# Nanobody mutations at an Hfq interface

The target was the RNA-binding protein Hfq from Symbiobacterium thermophilum.

Target sequence: MTKASASLQDGFLNLLRRENIPATIYLVNGYQLKGYIRGFDNFTVAVEVDGRVQLVYKHALSTITPARPLPVSVSQIMRAGEGQEVEGEE

Starting nanobody, numbered sequentially along the chain: QLQLVESGGGLVQAGGSMRLSCAASRNIEFFLMGWHRQAPGKQRELVAKILLDIINYADSVKGRFTISRDNTKNTVYLQMNSLKVEDTAVYYCAATDGLTGETYWGQGTQVTVSS

Folding the sequences together gives this model.
């Protein structure tokens, strides 16, 4: 599995999965799923809703809203995923 | 409020191996942990960093160095293999709070690679 550039998407999804944070997943067709991220690959996200896991294709996703505050900010997820030199950004 | 203490440095022959440790005074699970190094007359540079499952290395150490951590011991490691004279530097542990972005540094440990 290549990790040449960890994306914000992968870091965000993995944080929700690891920390078992419930989320509302909004689909581009206007429907929403409320549940837990159980896994993902390059094309899909596995979402458990009411004890049943379903696959959602990533291109059908609009927004993913965590149900509670994340323990790591988006800025630090992005910083961790960037390549060599994290510049002296002050 | 976060204290970091590096250990494990010393003198090693080229081609050898060494493991550095960085002990933190409290839980580091949600910190961006990193190893940096500064050779004499040079600027400090990133060597490796880890946050959760995200790991990155400087190109100069890829394949030779491995960063890891043990959250139960609040400790981060740097396993350094196939050491070169160019790896000679003071190695610093850094921790960046995952929420606030505040960064804490250790005092450093000297690594000297002799030919």
């Amino acid at each position: 599995m290549t990790k040449a550039s960890a994306s914000l998407q992968d870091g965000f999804l993995n944080l929700l999965r690891r920390e078992n944070i419930p989320a509302t997943i909004y689909l581009v067709n206007g429907y929403q799923l409320k549940g837990y991220i159980r896994g993902f690959d390059n094309f899909t996200v596995a979402v458990e809703v009411d004890g049943r896991v379903q696959l959602v294709y990533k291109h059908a996703l609009s927004t993913i809203t965590p149900a509670r505050p994340l323990p790591v900010s988006v800025s630090q997820i992005m910083r961790a995923g960037e390549g060599q030199e994290v510049e002296g950004e002050e | 409020q976060l204290q970091l203490v590096e250990s494990g440095g010393g003198l090693v022959q080229a081609g050898g191996s060494m493991r550095l440790s960085c002990a933190a005074s409290r839980n580091i699970e949600f910190f961006l942990m990193g190893w940096h190094r500064q050779a004499p007359g040079k600027q400090r540079e990133l060597v490796a960093k880890i946050l959760l499952d995200i790991i990155n290395y400087a190109d100069s150490v890829k394949g030779r160095f491995t960063i890891s951590r043990d959250n139960t011991k609040n400790t981060v490691y740097l396993q350094m293999n196939s050491l070169k004279v160019e790896d000679t530097a003071v190695y610093y542990c850094a921790a960046t709070d995952g929420l606030t972005g505040e960064t804490y540094w250790g005092q450093g440990t000297q690594v000297t690679v002799s030919s």

All structures and effects described here were computed by structure prediction, not measured.

## 1. T96E

The binder with T96E in CDR3 was predicted to slightly outbind the starting design. T96 had only grazed target Q76 and R79, whereas the glutamate hydrogen-bonded to Q76 and formed a salt bridge with R79. Its extra reach and negative charge probably suited this polar patch of helix. This mutant became the template, the design on which further mutations were made.

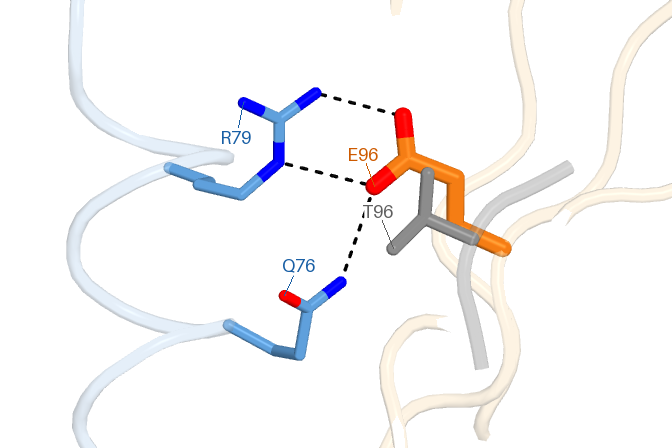
T96E beside target Q76 and R79, with the old side chain in gray, the new one in orange and target residues in blue. These views use one predicted model apiece and draw its polar contacts as dashes; the text follows the consensus of the predictions, so the two can differ.

## 2. N56T

Modeled here was N56T in CDR2, and it appeared to leave binding essentially unaffected. Threonine kept the hydrogen bond to the backbone of target A80 and the contact with G83, but lost the bond to E82. Nearby, the backbone of binder I55 gained a hydrogen bond to target Q84, so gains and losses may have canceled. The template kept N56.

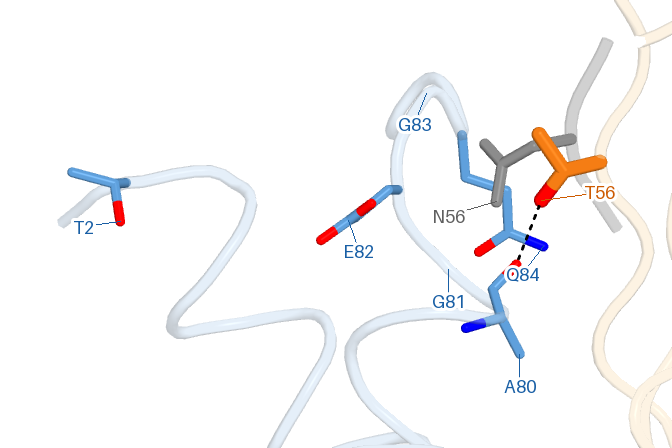
N56T with the target stretch from A80 to Q84.

## 3. E96I

The E96I mutant showed far poorer predicted binding than the template. Isoleucine cannot form the hydrogen bond to target Q76 or the salt bridge with R79 that this CDR3 glutamate had made. Threonine had lacked them too at little cost, so a bulkier, wholly nonpolar group in a polar spot may have added a penalty. The complex could not be modeled reliably, leaving that explanation tentative, and E96 stayed.

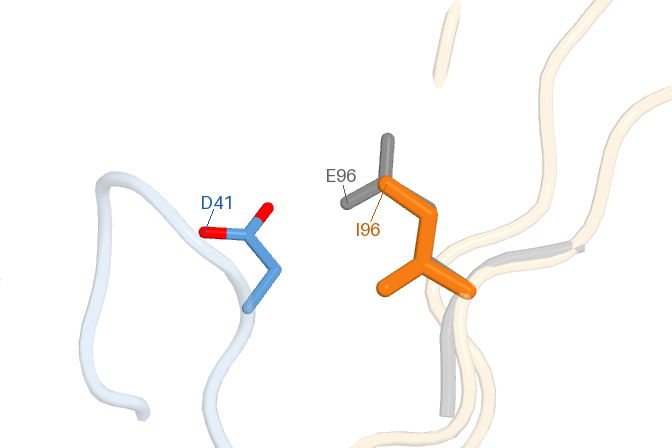
E96I and target D41, with the old binder superimposed on the new pose.

## 4. D97G

Predicted affinity with D97G in CDR3 was severely compromised. D97 had made only marginal contact with target Q76, and the mutant's placement was too uncertain to interpret, so the contacts did not explain the drop. Glycine may have loosened the loop that positioned binder E96 and G98. The mutation was dropped.

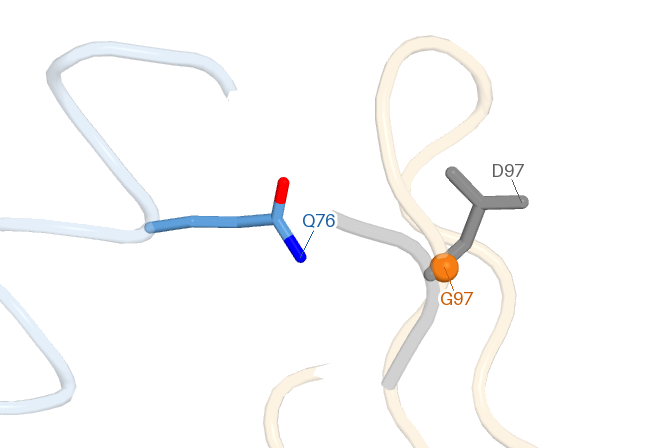
D97G next to target Q76.

## 5. E29D

The binder with E29D in CDR1 roughly matched the template in predicted binding. E29 had sat near the like charge of target E19, while the shorter aspartate made no consistent target contact. Easing that repulsion brought no net benefit, even with binder H36 and R44 now touching target E87. The template retained E29.

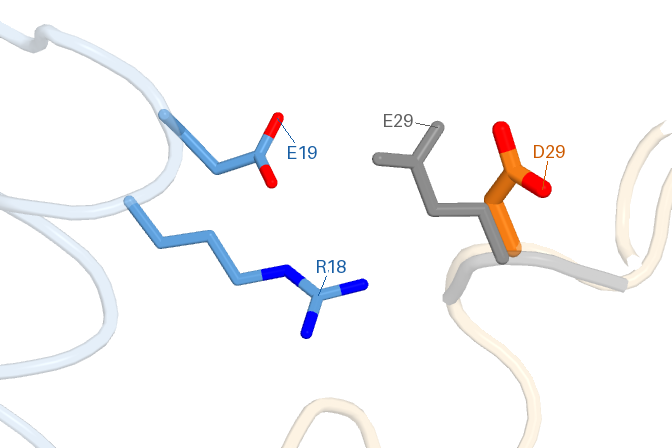
E29D with target R18 and E19.

## 6. L99K

In the model, L99K in CDR3 seemed to make little difference to binding. Leucine had rested against target P71 and V72; lysine touched only P71, and binder D53 lost its salt bridge with target R18. The hydrocarbon part of lysine may have been an adequate substitute for leucine against this loop. The template was unchanged.

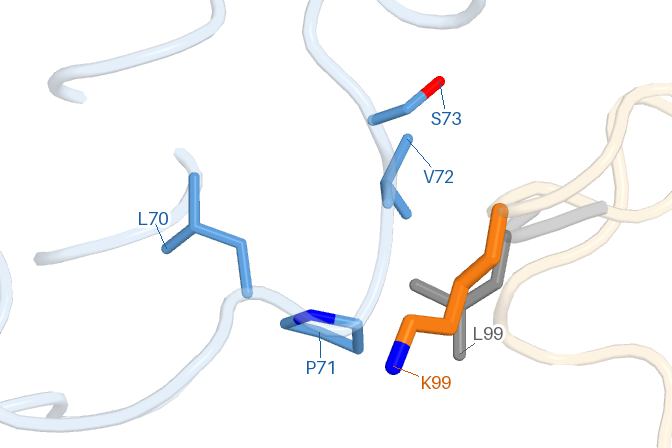
L99K alongside the target loop from L70 to S73.

## 7. L51W

The L51W mutant showed much weaker computed binding. In CDR2, L51 had nestled among target V72, Q76 and A80, where an indole ring was probably too large to fit. No dependable binding geometry emerged to confirm that crowding. Leucine was kept.

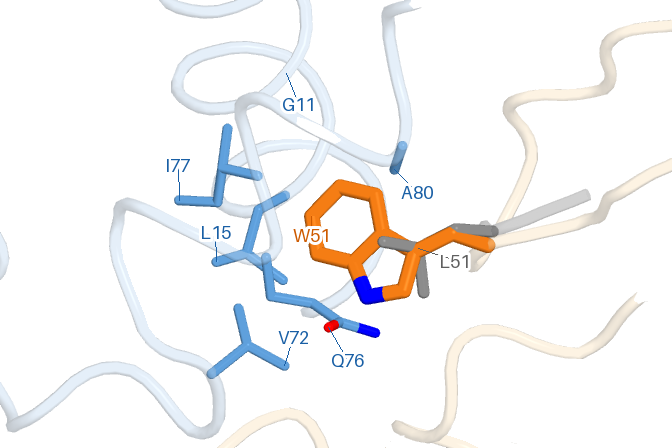
L51W with target G11, L15, V72, Q76, I77 and A80.

## 8. K49H

With K49H in CDR2, predicted affinity was reduced. Lysine had hydrogen-bonded to the backbone of target R79 and E82 while lying against A80. Histidine bonded to the backbone of A80 and G83 instead. A long, positively charged side chain likely suited the exposed carbonyls near the helix end better than a short, mostly neutral ring. K49 remained.

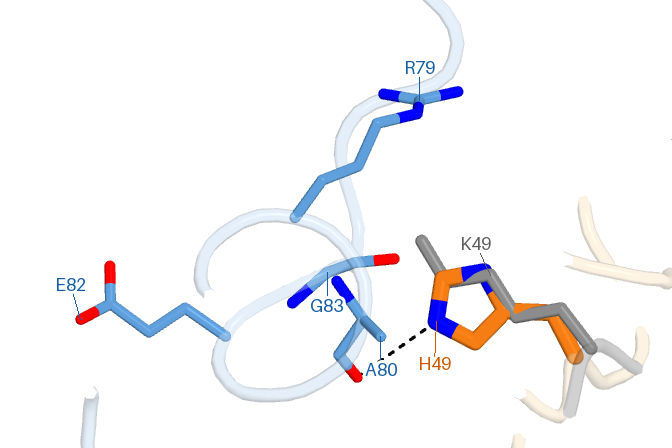
K49H with target R79, A80, E82 and G83.

## 9. D53W

The binder with D53W in CDR2 was predicted to outbind the template. Aspartate had made a hydrogen bond to target N14 and salt bridges with R17 and R18. Tryptophan traded these for packing across target G11, N14, L15 and R18, while binder L51 and I54 gained contact with target I77.

Having no side chain, target G11 plausibly left room for a flat ring, and covering this helix face may have been worth more than exposed salt bridges. D53W joined T96E in the template.

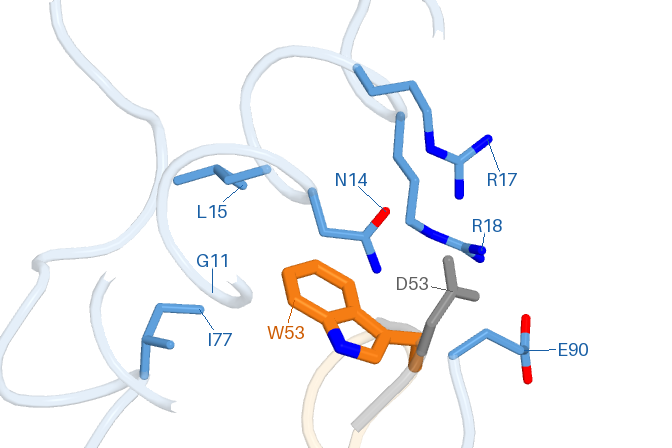
D53W with target residues including G11, N14, L15, R17, R18 and I77.

## 10. N56K

Modeling N56K suggested about the same binding as the template. Lysine gave up the hydrogen bond to the backbone of target A80, touched G81, and bonded to Q84 through its own backbone. Binder framework residues also picked up contacts with target E87 to E89, while binder L52 lost target V72. The exchange looked roughly even and was not carried forward.

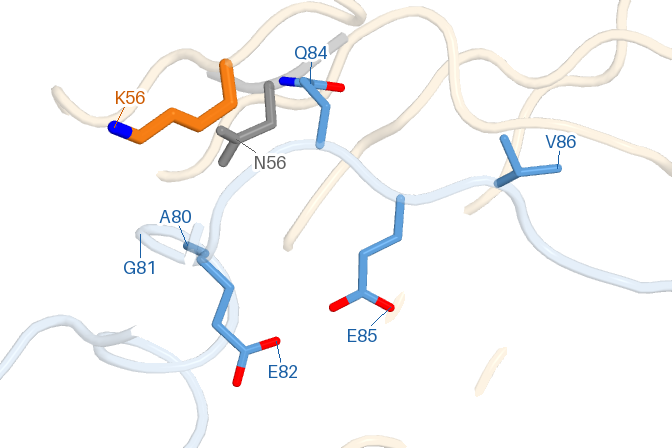
N56K with target residues including A80, G81 and Q84.

## 11. W53E

The W53E mutant showed poorer predicted binding. Glutamate restored a hydrogen bond to target N14 and a salt bridge with R18, but the ring's contacts with G11 and L15 disappeared. Binder L51 and I54 also lost target I77. Both acidic residues had now trailed tryptophan, suggesting that nonpolar coverage mattered more here than charge pairing. The template kept W53.

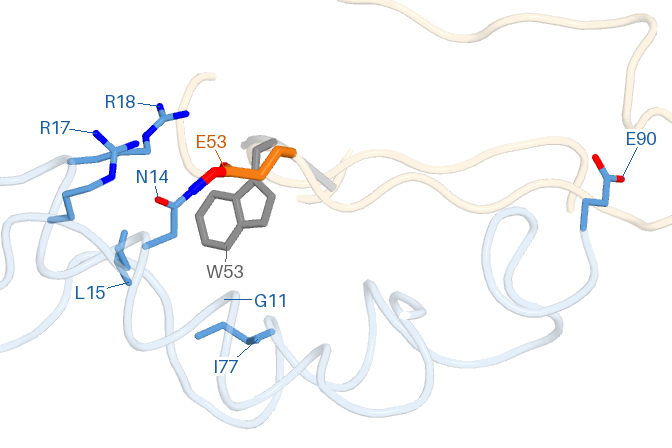
W53E with target residues including G11, N14, L15, R18 and I77.

## 12. L32Q

Computed affinity for L32Q in CDR1 was compromised. Leucine had packed against target A80, whereas glutamine only brushed A80 and V86. Binder K49 also lost its contact with target A80 and its bond to the R79 backbone. A polar amide was probably a poor partner for alanine's methyl group and may have unsettled the lysine. L32 was retained.

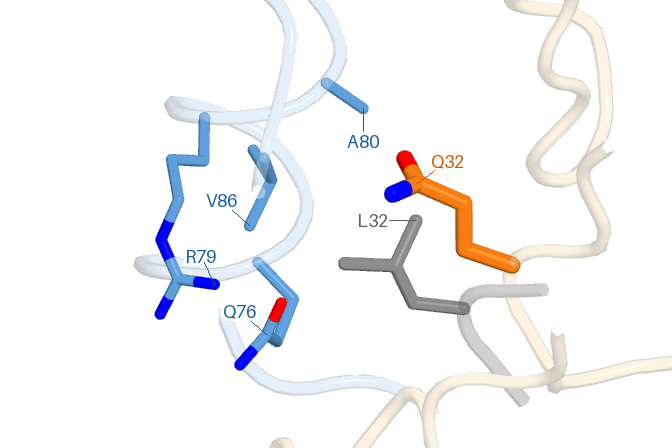
L32Q with target Q76, R79, A80 and V86.

## 13. N56T

The binder with N56T, now made on the template containing W53, was predicted to outbind that template. Threonine preserved the hydrogen bond to the backbone of target A80 and added packing against G83 and Q84. The backbone of binder I55 again bonded to target Q84.

That I55 bond had also appeared in mutant 2, so it could hardly explain the gain alone. This time, however, N56 had no bond to target E82 to forfeit, and threonine itself reached Q84, which may have tipped the balance. N56T was carried forward.

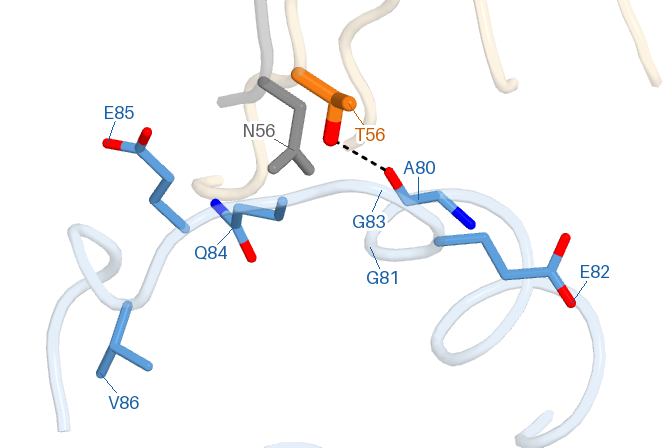
N56T with the target stretch from A80 to V86.

## 14. K49V

When K49V was modeled, it appeared to impair binding. Valine still touched target A80, but its side chain could not hydrogen-bond to the R79 backbone. Binder I55 and T56 also lost their hold on target Q84. Histidine had given up the same R79 bond, supporting the inference that lysine's reach and amino group mattered. The template kept K49.

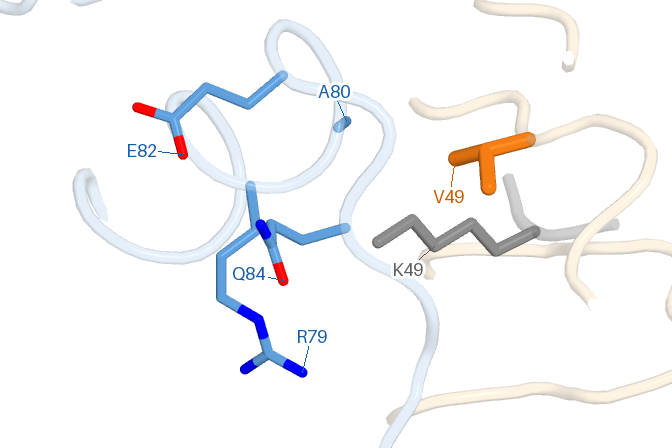
K49V with target R79, A80, E82 and Q84.

## The resulting design

The best design overall was mutant 13, carrying T96E, D53W and N56T. Its predicted binding was far better than that of the starting nanobody, although confidence in the modeled interface was only moderate.

Final sequence: QLQLVESGGGLVQAGGSMRLSCAASRNIEFFLMGWHRQAPGKQRELVAKILLWIITYADSVKGRFTISRDNTKNTVYLQMNSLKVEDTAVYYCAAEDGLTGETYWGQGTQVTVSS

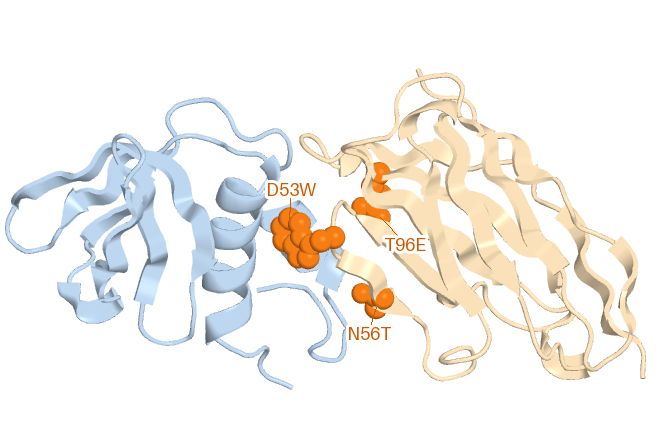
The whole final complex, with Hfq in pale blue, the nanobody in pale orange and side chains that differ from the start as orange spheres.

## What this target wants from a binder

The predictions favored a nonpolar center with polar anchors around it. At binder position 53, they preferred a large aromatic ring across target G11, N14, L15 and R18. Leucines at binder positions 32 and 51 suited the helix around target A80.

The favored anchors were glutamate at binder 96, pairing with target Q76 and R79, and lysine at binder 49, reaching the target R79 backbone. Threonine at binder 56 fitted the target loop at G83 and Q84, but helped only once W53 was present. Binder positions 29 and 99 tolerated the mutations tried, without benefit.

On the binder, the predictions argued against tryptophan's bulk at 51, acids at 53, a polar amide at 32, isoleucine at 96 and shorter replacements for K49. They also strongly disfavored glycine at 97, even though the aspartate there made little direct contact with Hfq.